# Editing a minibinder against a SnoaL-like domain

The target was a SnoaL-like domain from Actinoalloteichus.

Target sequence: MTGRPMWTLPLTLLLAAGTLAGCTGATDAAPDRGGSAESGPGDASESPDDGAAADVAAPAAAYVTAVAEGDLDGLVDAFDPDGEVIDVTRRIAGHDAIRAWADREVIGGSLAVLEVMPTSDGQELLVHWAPAGSDGWQARYRFTFESDRIAVADLQYA

Starting binder sequence: GPVDLERLFEENPEYREELSEERIELMRELVEAANRGDREAAEAALDRVRALLQENKGSRVFQNAAHALMRLVAKRIREQQQ

Here is the predicted structure of the unmutated complex.
């Protein structure tokens, strides 16, 4: 074992490796899901309409969906290029910093929207946030929108 | 109110059992800085806790303990308003 790969990687390999032996010539017809498939409209599978999720405005929904899908690029792209995150007391400004922060501390976590409250310049979400490896807690994510992007994501404990 | 690390451990005995003395001392350093209002020292200790969180994603007890403490510290810092 070289290094300490993510614990989840070995579990994922268990599922995939176990079925490789049955791969007789089904064909190449399936490979179109190599990441370029029609997942373009995002996750249109109705799961996002758990009531509270249905009221989430598009820029905040892009953040929530990106977390759910582990989509670092999508998370960063939800922000205005000059956008910033306020992670409790820490300010993280601009796409490069947001990407580094999200890669370390957000991707792999679980985010569930519990309530949606409008604000004068955006939306506030009551969420359950669980970074990878933790049980999580309730938090309040206040999003300020500019155009169709997040200008500020103010992430606080509930 | 002041953050009380001993109460946190009383309410969650597994934290004391699972955390090394070095990590407990870092948590104490964070609590003391936050309680005395030393924002710069508290932020430096928070950065060290965050680094340990990334190095220990496989330890659910450490993840839960560190984030529970960070929640208490964040509340304390906000009460002191800055």
């Amino acid at each position: 074992m070289t290094g300490r790969p993510m614990w989840t990687l070995p579990l994922t390999l268990l599922l995939a490796a176990g079925t490789l032996a049955g791969c007789t010539g089904a064909t190449d017809a399936a490979p179109d899901r190599g990441g370029s498939a029609e997942s373009g409209p995002g996750d249109a599978s109705e799961s996002p309409d758990d009531g509270a999720a249905a009221d989430v405005a598009a820029p905040a929904a892009a953040y929530v969906t990106a977390v759910a899908e582990g989509d670092l690029d999508g998370l960063v792209d939800a922000f205005d290029p000059d956008g910033e995150v306020i992670d409790v007391t820490r300010r993280i400004a601009g796409h490069d910093a947001i990407r580094a922060w999200a890669d370390r501390e957000v991707i792999g976590g679980s985010l569930a929207v519990l309530e949606v409250m409008p604000t004068s310049d955006g939306q506030e979400l009551l969420v359950h946030w669980a970074p990878a490896g933790s049980d999580g807690w309730q938090a309040r994510y206040r999003f300020t929108f500019e155009s169709d992007r997040i200008a500020v994501a103010d992430l606080q404990y509930a | 109110g002041p953050v009380d690390l001993e109460r946190l451990f009383e309410e969650n005995p597994e934290y004391r059992e699972e955390l090394s003395e070095e990590r407990i001392e870092l948590m104490r350093e964070l609590v003391e800085a936050a309680n005395r209002g030393d924002r710069e020292a508290a932020e430096a200790a928070l950065d060290r806790v965050r680094a340990l969180l990334q190095e220990n994603k496989g330890s659910r007890v450490f993840q839960n303990a560190a984030h529970a403490l960070m929640r208490l510290v964040a509340k304390r810092i906000r009460e002191q308003q800055q």

All structures and binding outcomes here were computed predictions, best read as plausible estimates rather than measurements.

## 1. Position 71

With threonine in place of the binder's Arg71, the first candidate was predicted to bind far worse. Both side chains lay against the target's Tyr157, but the pose shifted, and binder Arg50 gained a hydrogen bond to the backbone of target Asp87. Short, uncharged threonine was probably an inadequate substitute in helix 5.

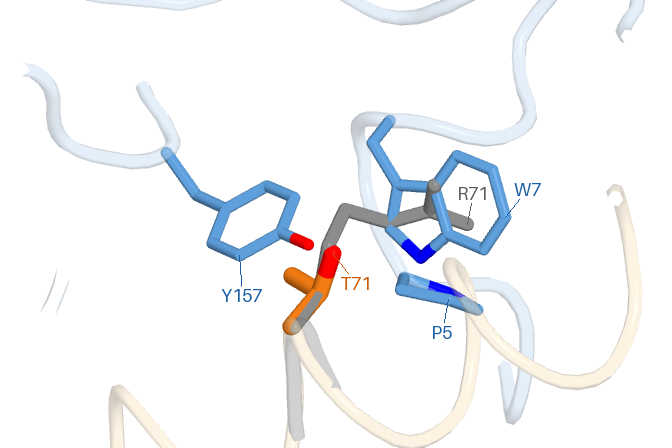
Threonine (orange) in place of Arg71 (gray, overlaid on the new pose), with target Pro5, Trp7 and Tyr157 (blue). Here and below, any dashes link polar atoms that lie close in one sampled model; the text follows the consensus of the predictions, so the two can differ.

## 2. Positions 48 and 59

Glutamate in place of Arg48 and asparagine in place of Ser59 together gave a better predicted binder, which became the working design. Neither position, in helix 4 and a loop respectively, touched the target consistently before or after. Contacts did not explain the gain, and neither edit could be credited alone.

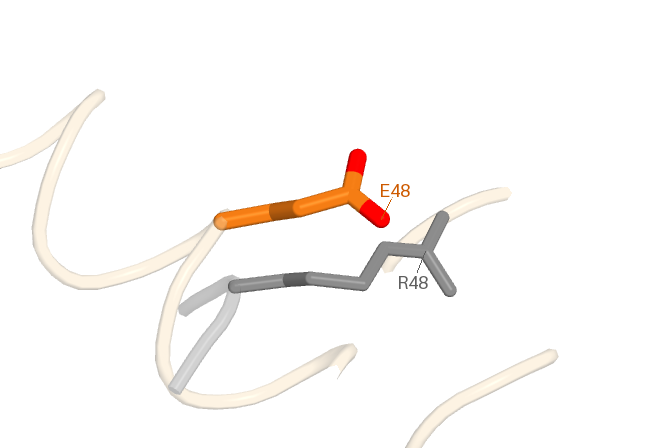
Glutamate in place of Arg48, with no target residue close enough to draw.

## 3. Position 71

Lysine in place of Arg71 came out about level in the prediction and was not adopted. In the working design, arginine rested on the target's Trp137 and Tyr157. Lysine kept only Tyr157, and binder His67 lost contact with target Pro131. A long, flexible, positive side chain apparently sufficed.

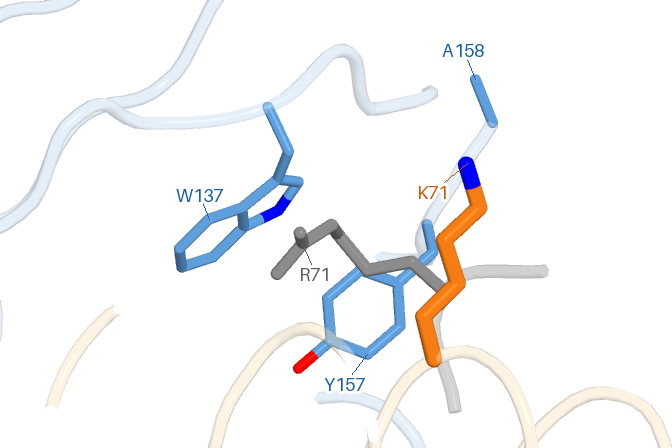
Lysine in place of Arg71, with target Trp137, Tyr157 and Ala158.

## 4. Position 71

A candidate with tryptophan in place of Arg71 was predicted to bind worse. It kept the target's Tyr157 and lost Trp137. Since lysine had lost that same contact harmlessly, the rigid ring or missing charge was a likelier cause.

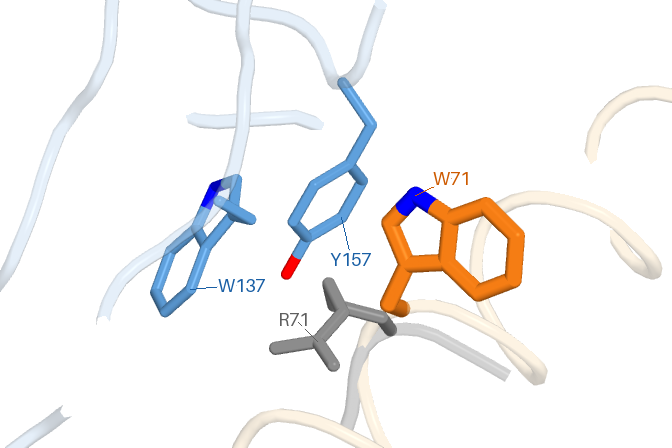
Tryptophan in place of Arg71, with target Trp137 and Tyr157.

## 5. Position 50

Proline in place of Arg50 made a far poorer predicted binder. Arginine had lain against the target's Arg90 despite their like charges, whereas proline met target Glu105 in a different pose. Proline cannot donate a backbone hydrogen bond and may have distorted helix 4.

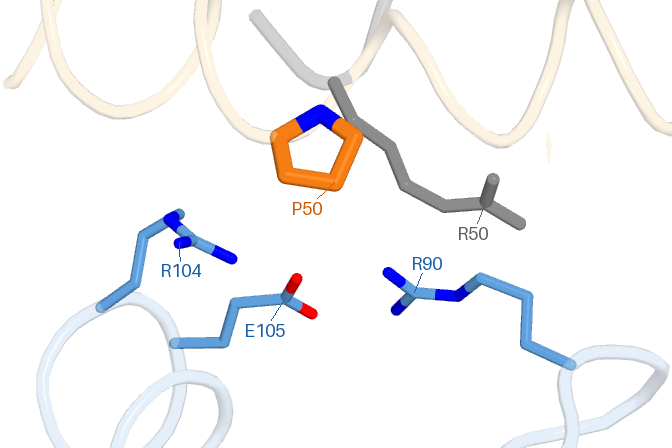
Proline in place of Arg50, overlaid, with target Arg90, Arg104 and Glu105.

## 6. Position 63

With glutamate in place of Gln63, the candidate came out far behind in the prediction. From helix 5, glutamine had fitted against the target's Gly133 and Ser134, which glutamate only grazed. The pose shifted, bringing helix 4 onto target Thr89, while binder Asn64 lost its packing and backbone hydrogen bond with Asp135, and binder His67 left Pro131. The new negative charge may have been unwelcome on a loop already carrying Asp135.

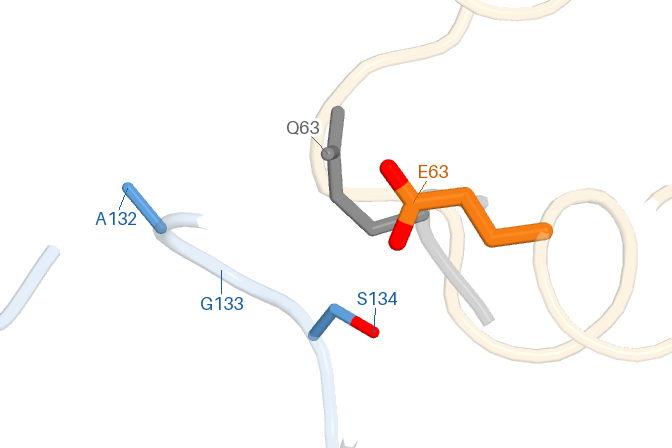
Glutamate in place of Gln63, with target Ala132, Gly133 and Ser134.

## 7. Positions 43 and 50

Arginine in place of Glu43, combined with leucine in place of Arg50, was predicted to bind worse. Both edits lay in helix 4. Glu43 had just brushed the target's Thr89; in the shifted pose, Arg43 and Leu50 both pressed against target Arg90. Repulsion between like charges was thus perhaps only relocated, though the edits' effects could not be separated.

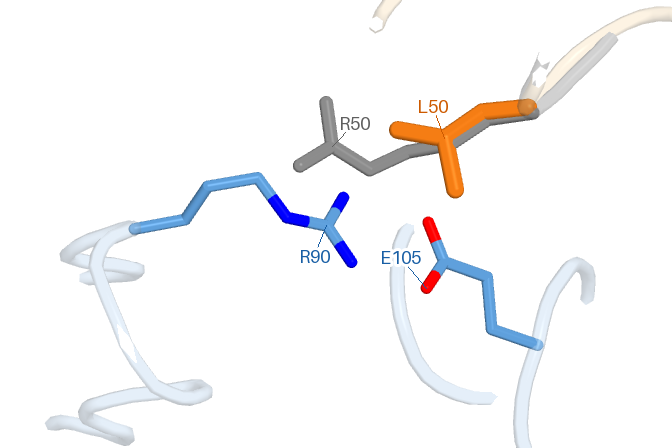
Leucine in place of Arg50, overlaid, with target Arg90 and Glu105.

## 8. Position 67

Isoleucine in place of His67 fell far behind in the prediction. Histidine had reached from helix 5 to the target's Pro131 and Trp137, but isoleucine retained only Trp137, and the pose moved. A flat ring probably suited these two cyclic side chains better than a branched one did.

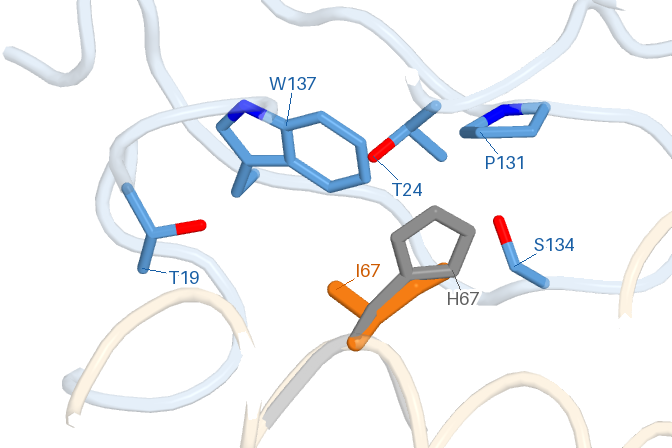
Isoleucine in place of His67, overlaid, with target residues including Pro131, Ser134 and Trp137.

## 9. Position 54

The candidate with tryptophan in place of Gln54 was a poorer predicted binder. This helix 4 glutamine had both touched the target's Arg104 and hydrogen-bonded to its backbone. Tryptophan kept the contact without the bond, in a shifted pose, suggesting that bulk could not replace a well-placed amide.

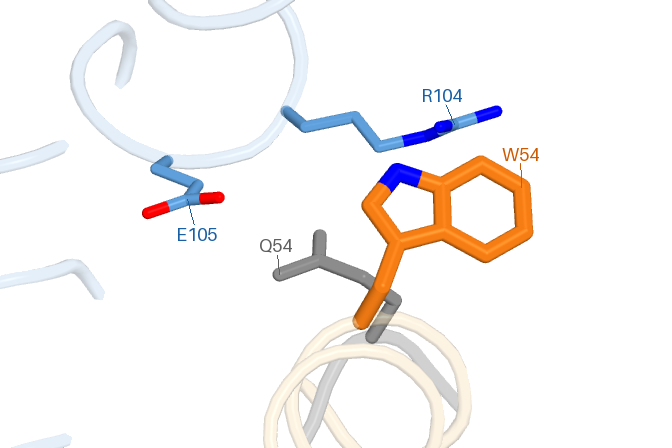
Tryptophan in place of Gln54, with target Arg104 and Glu105.

## 10. Position 67

Tyrosine in place of His67 was predicted to bind better and entered the working design. It preserved the contacts with the target's Pro131 and Trp137 and added Ser134. The larger aromatic ring plausibly covered this loop more fully, although the pose also changed, so the gain may not have been purely local.

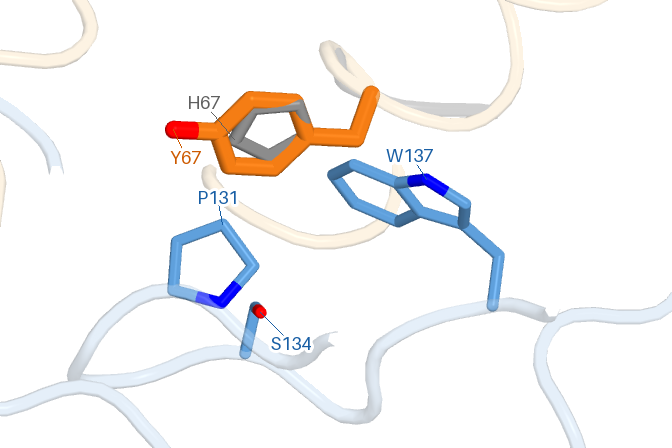
Tyrosine in place of His67, overlaid, with target Pro131, Ser134 and Trp137.

## 11. Positions 23 and 39

Glutamine in place of Arg23 and leucine in place of Arg39 left predicted binding essentially unchanged and were not kept. Position 23, in helix 3, had no lasting target contact either way. Position 39, in helix 4, lost a marginal contact with the target's Leu14. The pose shifted, but neither arginine seemed important.

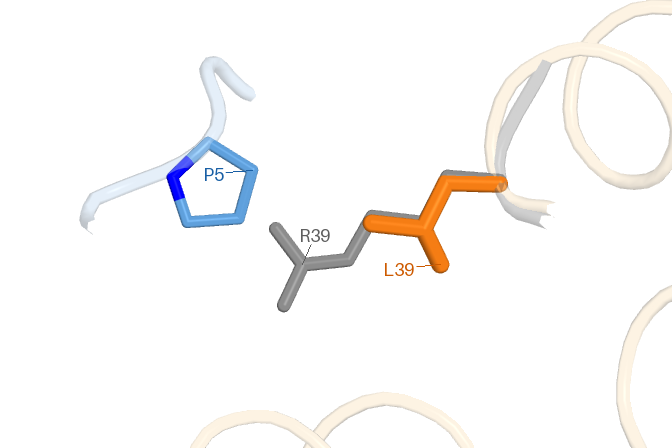
Leucine in place of Arg39, overlaid, with target Pro5.

## 12. Position 45

With leucine in place of Ala45, the candidate came out ahead in the prediction and became the working design. The pose shifted, yet neither residue made a persistent target contact. Leucine might have steadied helix 4 within the binder, but the contacts offered no explanation.

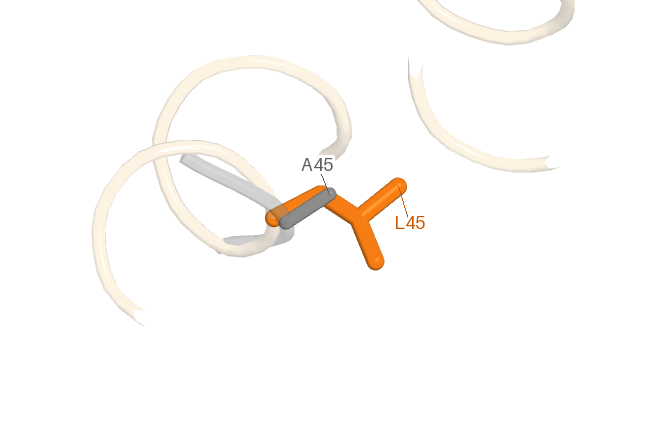
Leucine in place of Ala45, overlaid, with no target residue close enough to draw.

## 13. Position 60

Leucine in place of Arg60 was predicted to bind far worse. From helix 5, arginine had lain along the target's Gly133 and Ser134, hydrogen-bonded to the Ser134 backbone and formed a salt bridge with Asp135. Leucine merely touched Ser134 in a shifted pose. Losing both polar interactions was the likely cost.

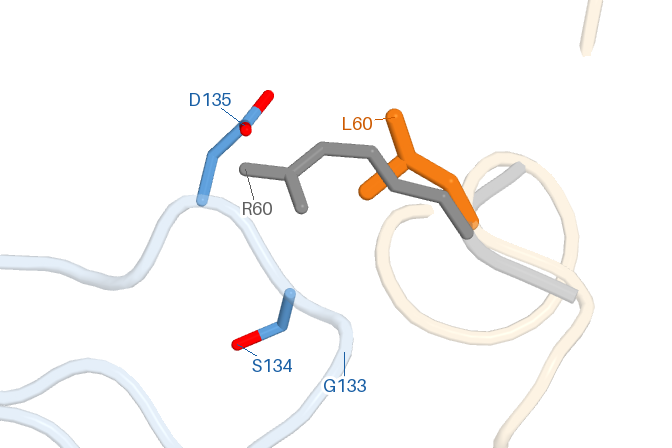
Leucine in place of Arg60, with target Gly133, Ser134 and Asp135.

## 14. Position 50

Histidine in place of Arg50 yielded a poorer predicted binder. It stayed against the target's Arg90 and exchanged the like-charge pairing for a hydrogen bond. However, the pose shifted, and binder Gln54 lost its bond to the backbone of target Arg104. An attractive local change may have been outweighed by this disturbance.

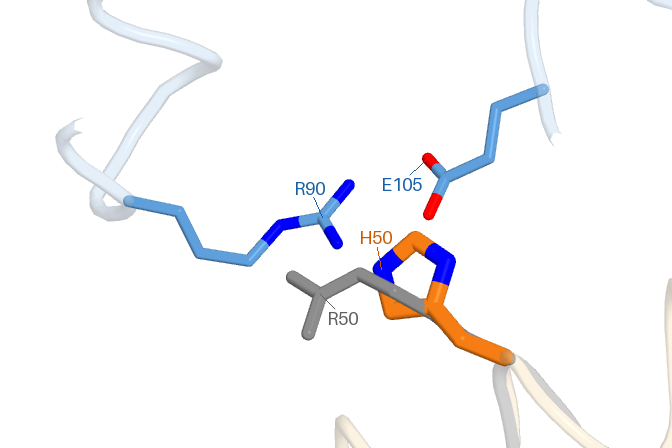
Histidine in place of Arg50, overlaid, with target Arg90 and Glu105.

## 15. Position 57

Glycine in place of Lys57 put the candidate far behind in the prediction. This loop lysine had only skimmed the target's Arg104 and Gly133, and glycine held no contact. As the pose shifted, binder Arg60 lost its packing on target Gly133 and Ser134. Glycine's flexibility may have loosened the loop leading into helix 5.

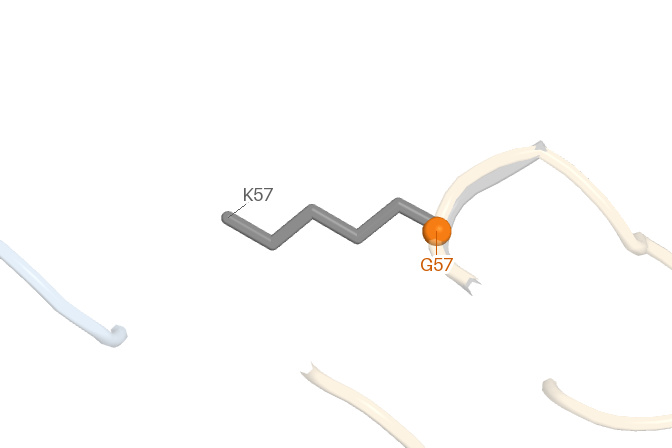
Glycine in place of Lys57, overlaid, with no target residue close enough to draw.

## 16. Position 64

Serine in place of Asn64 was predicted to bind far worse. The helix 5 asparagine had nestled against the target's Asp135, hydrogen-bonding to both its backbone and side chain. With serine, the binder could not be placed reliably, so the new contacts were unknown. Serine was presumably too short to supply both bonds.

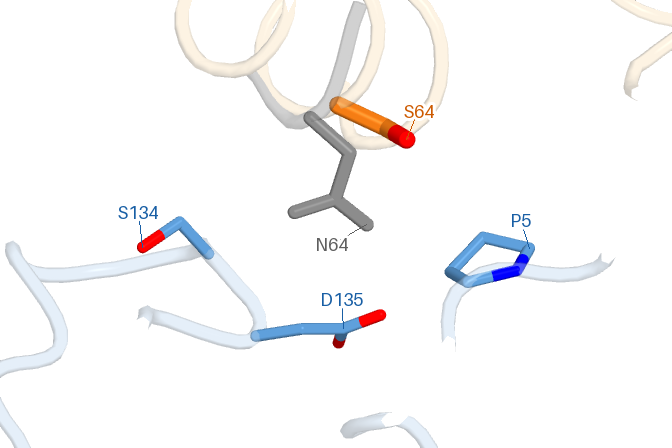
Serine in place of Asn64, overlaid on the earlier pose, with target Pro5, Ser134 and Asp135.

## 17. Position 71

Asparagine in place of Arg71 gave a far poorer predicted binder. It kept the target's Tyr157 but lost Trp137, and the pose shifted. Like threonine, it lacked the length and positive charge that arginine and lysine shared, a plausible reason for both outcomes.

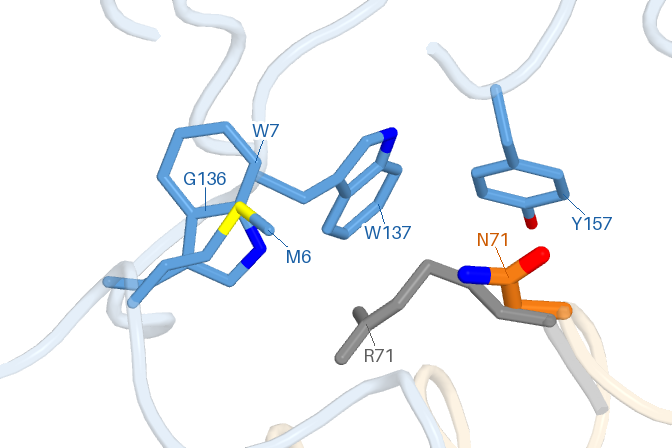
Asparagine in place of Arg71, with target residues including Gly136, Trp137 and Tyr157.

## The final design and the target's preferences

The best design was candidate 12, carrying Leu45, Glu48, Asn59 and Tyr67. It was predicted to bind far better than the starting binder, with a confidently modelled interface.

Final binder sequence: GPVDLERLFEENPEYREELSEERIELMRELVEAANRGDREAAEALLDEVRALLQENKGNRVFQNAAYALMRLVAKRIREQQQ

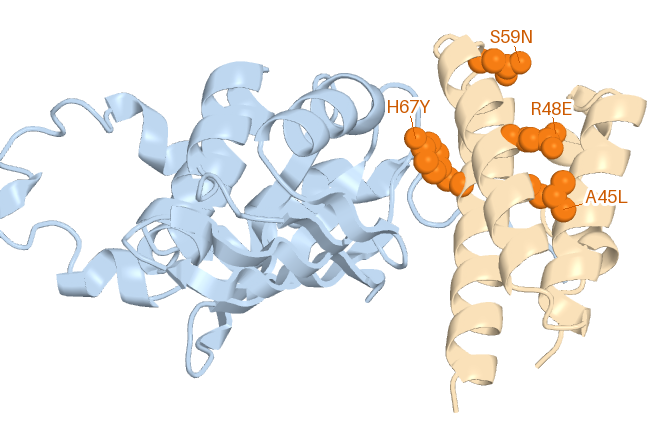
The final complex, with the target pale blue, the binder pale orange and side chains differing from the start as orange spheres.

The predictions favored a helix 5 matched to the target loop from Pro131 to Trp137. This meant arginine at binder position 60 and asparagine at 64 to engage Asp135, neutral glutamine at 63 against Gly133 and Ser134, and an aromatic ring at 67, with tyrosine ahead of histidine. Position 71 called for a long, positive side chain, arginine or lysine, beside target Tyr157. Binder Ala74 touched Tyr157 and Arg78 hydrogen-bonded to target Gln156, but neither was varied.

In helix 4, the predictions favored Gln54 for its bond to the backbone of target Arg104, and Arg50 despite the like charge of target Arg90. Leu45 and the pair Glu48 and Asn59 helped without consistent target contact. The edits to avoid were those that removed polar anchors at 54, 60 or 64, placed a negative charge at 63, or introduced proline at 50, glycine at 57, isoleucine at 67, or a short or rigid uncharged side chain at 71.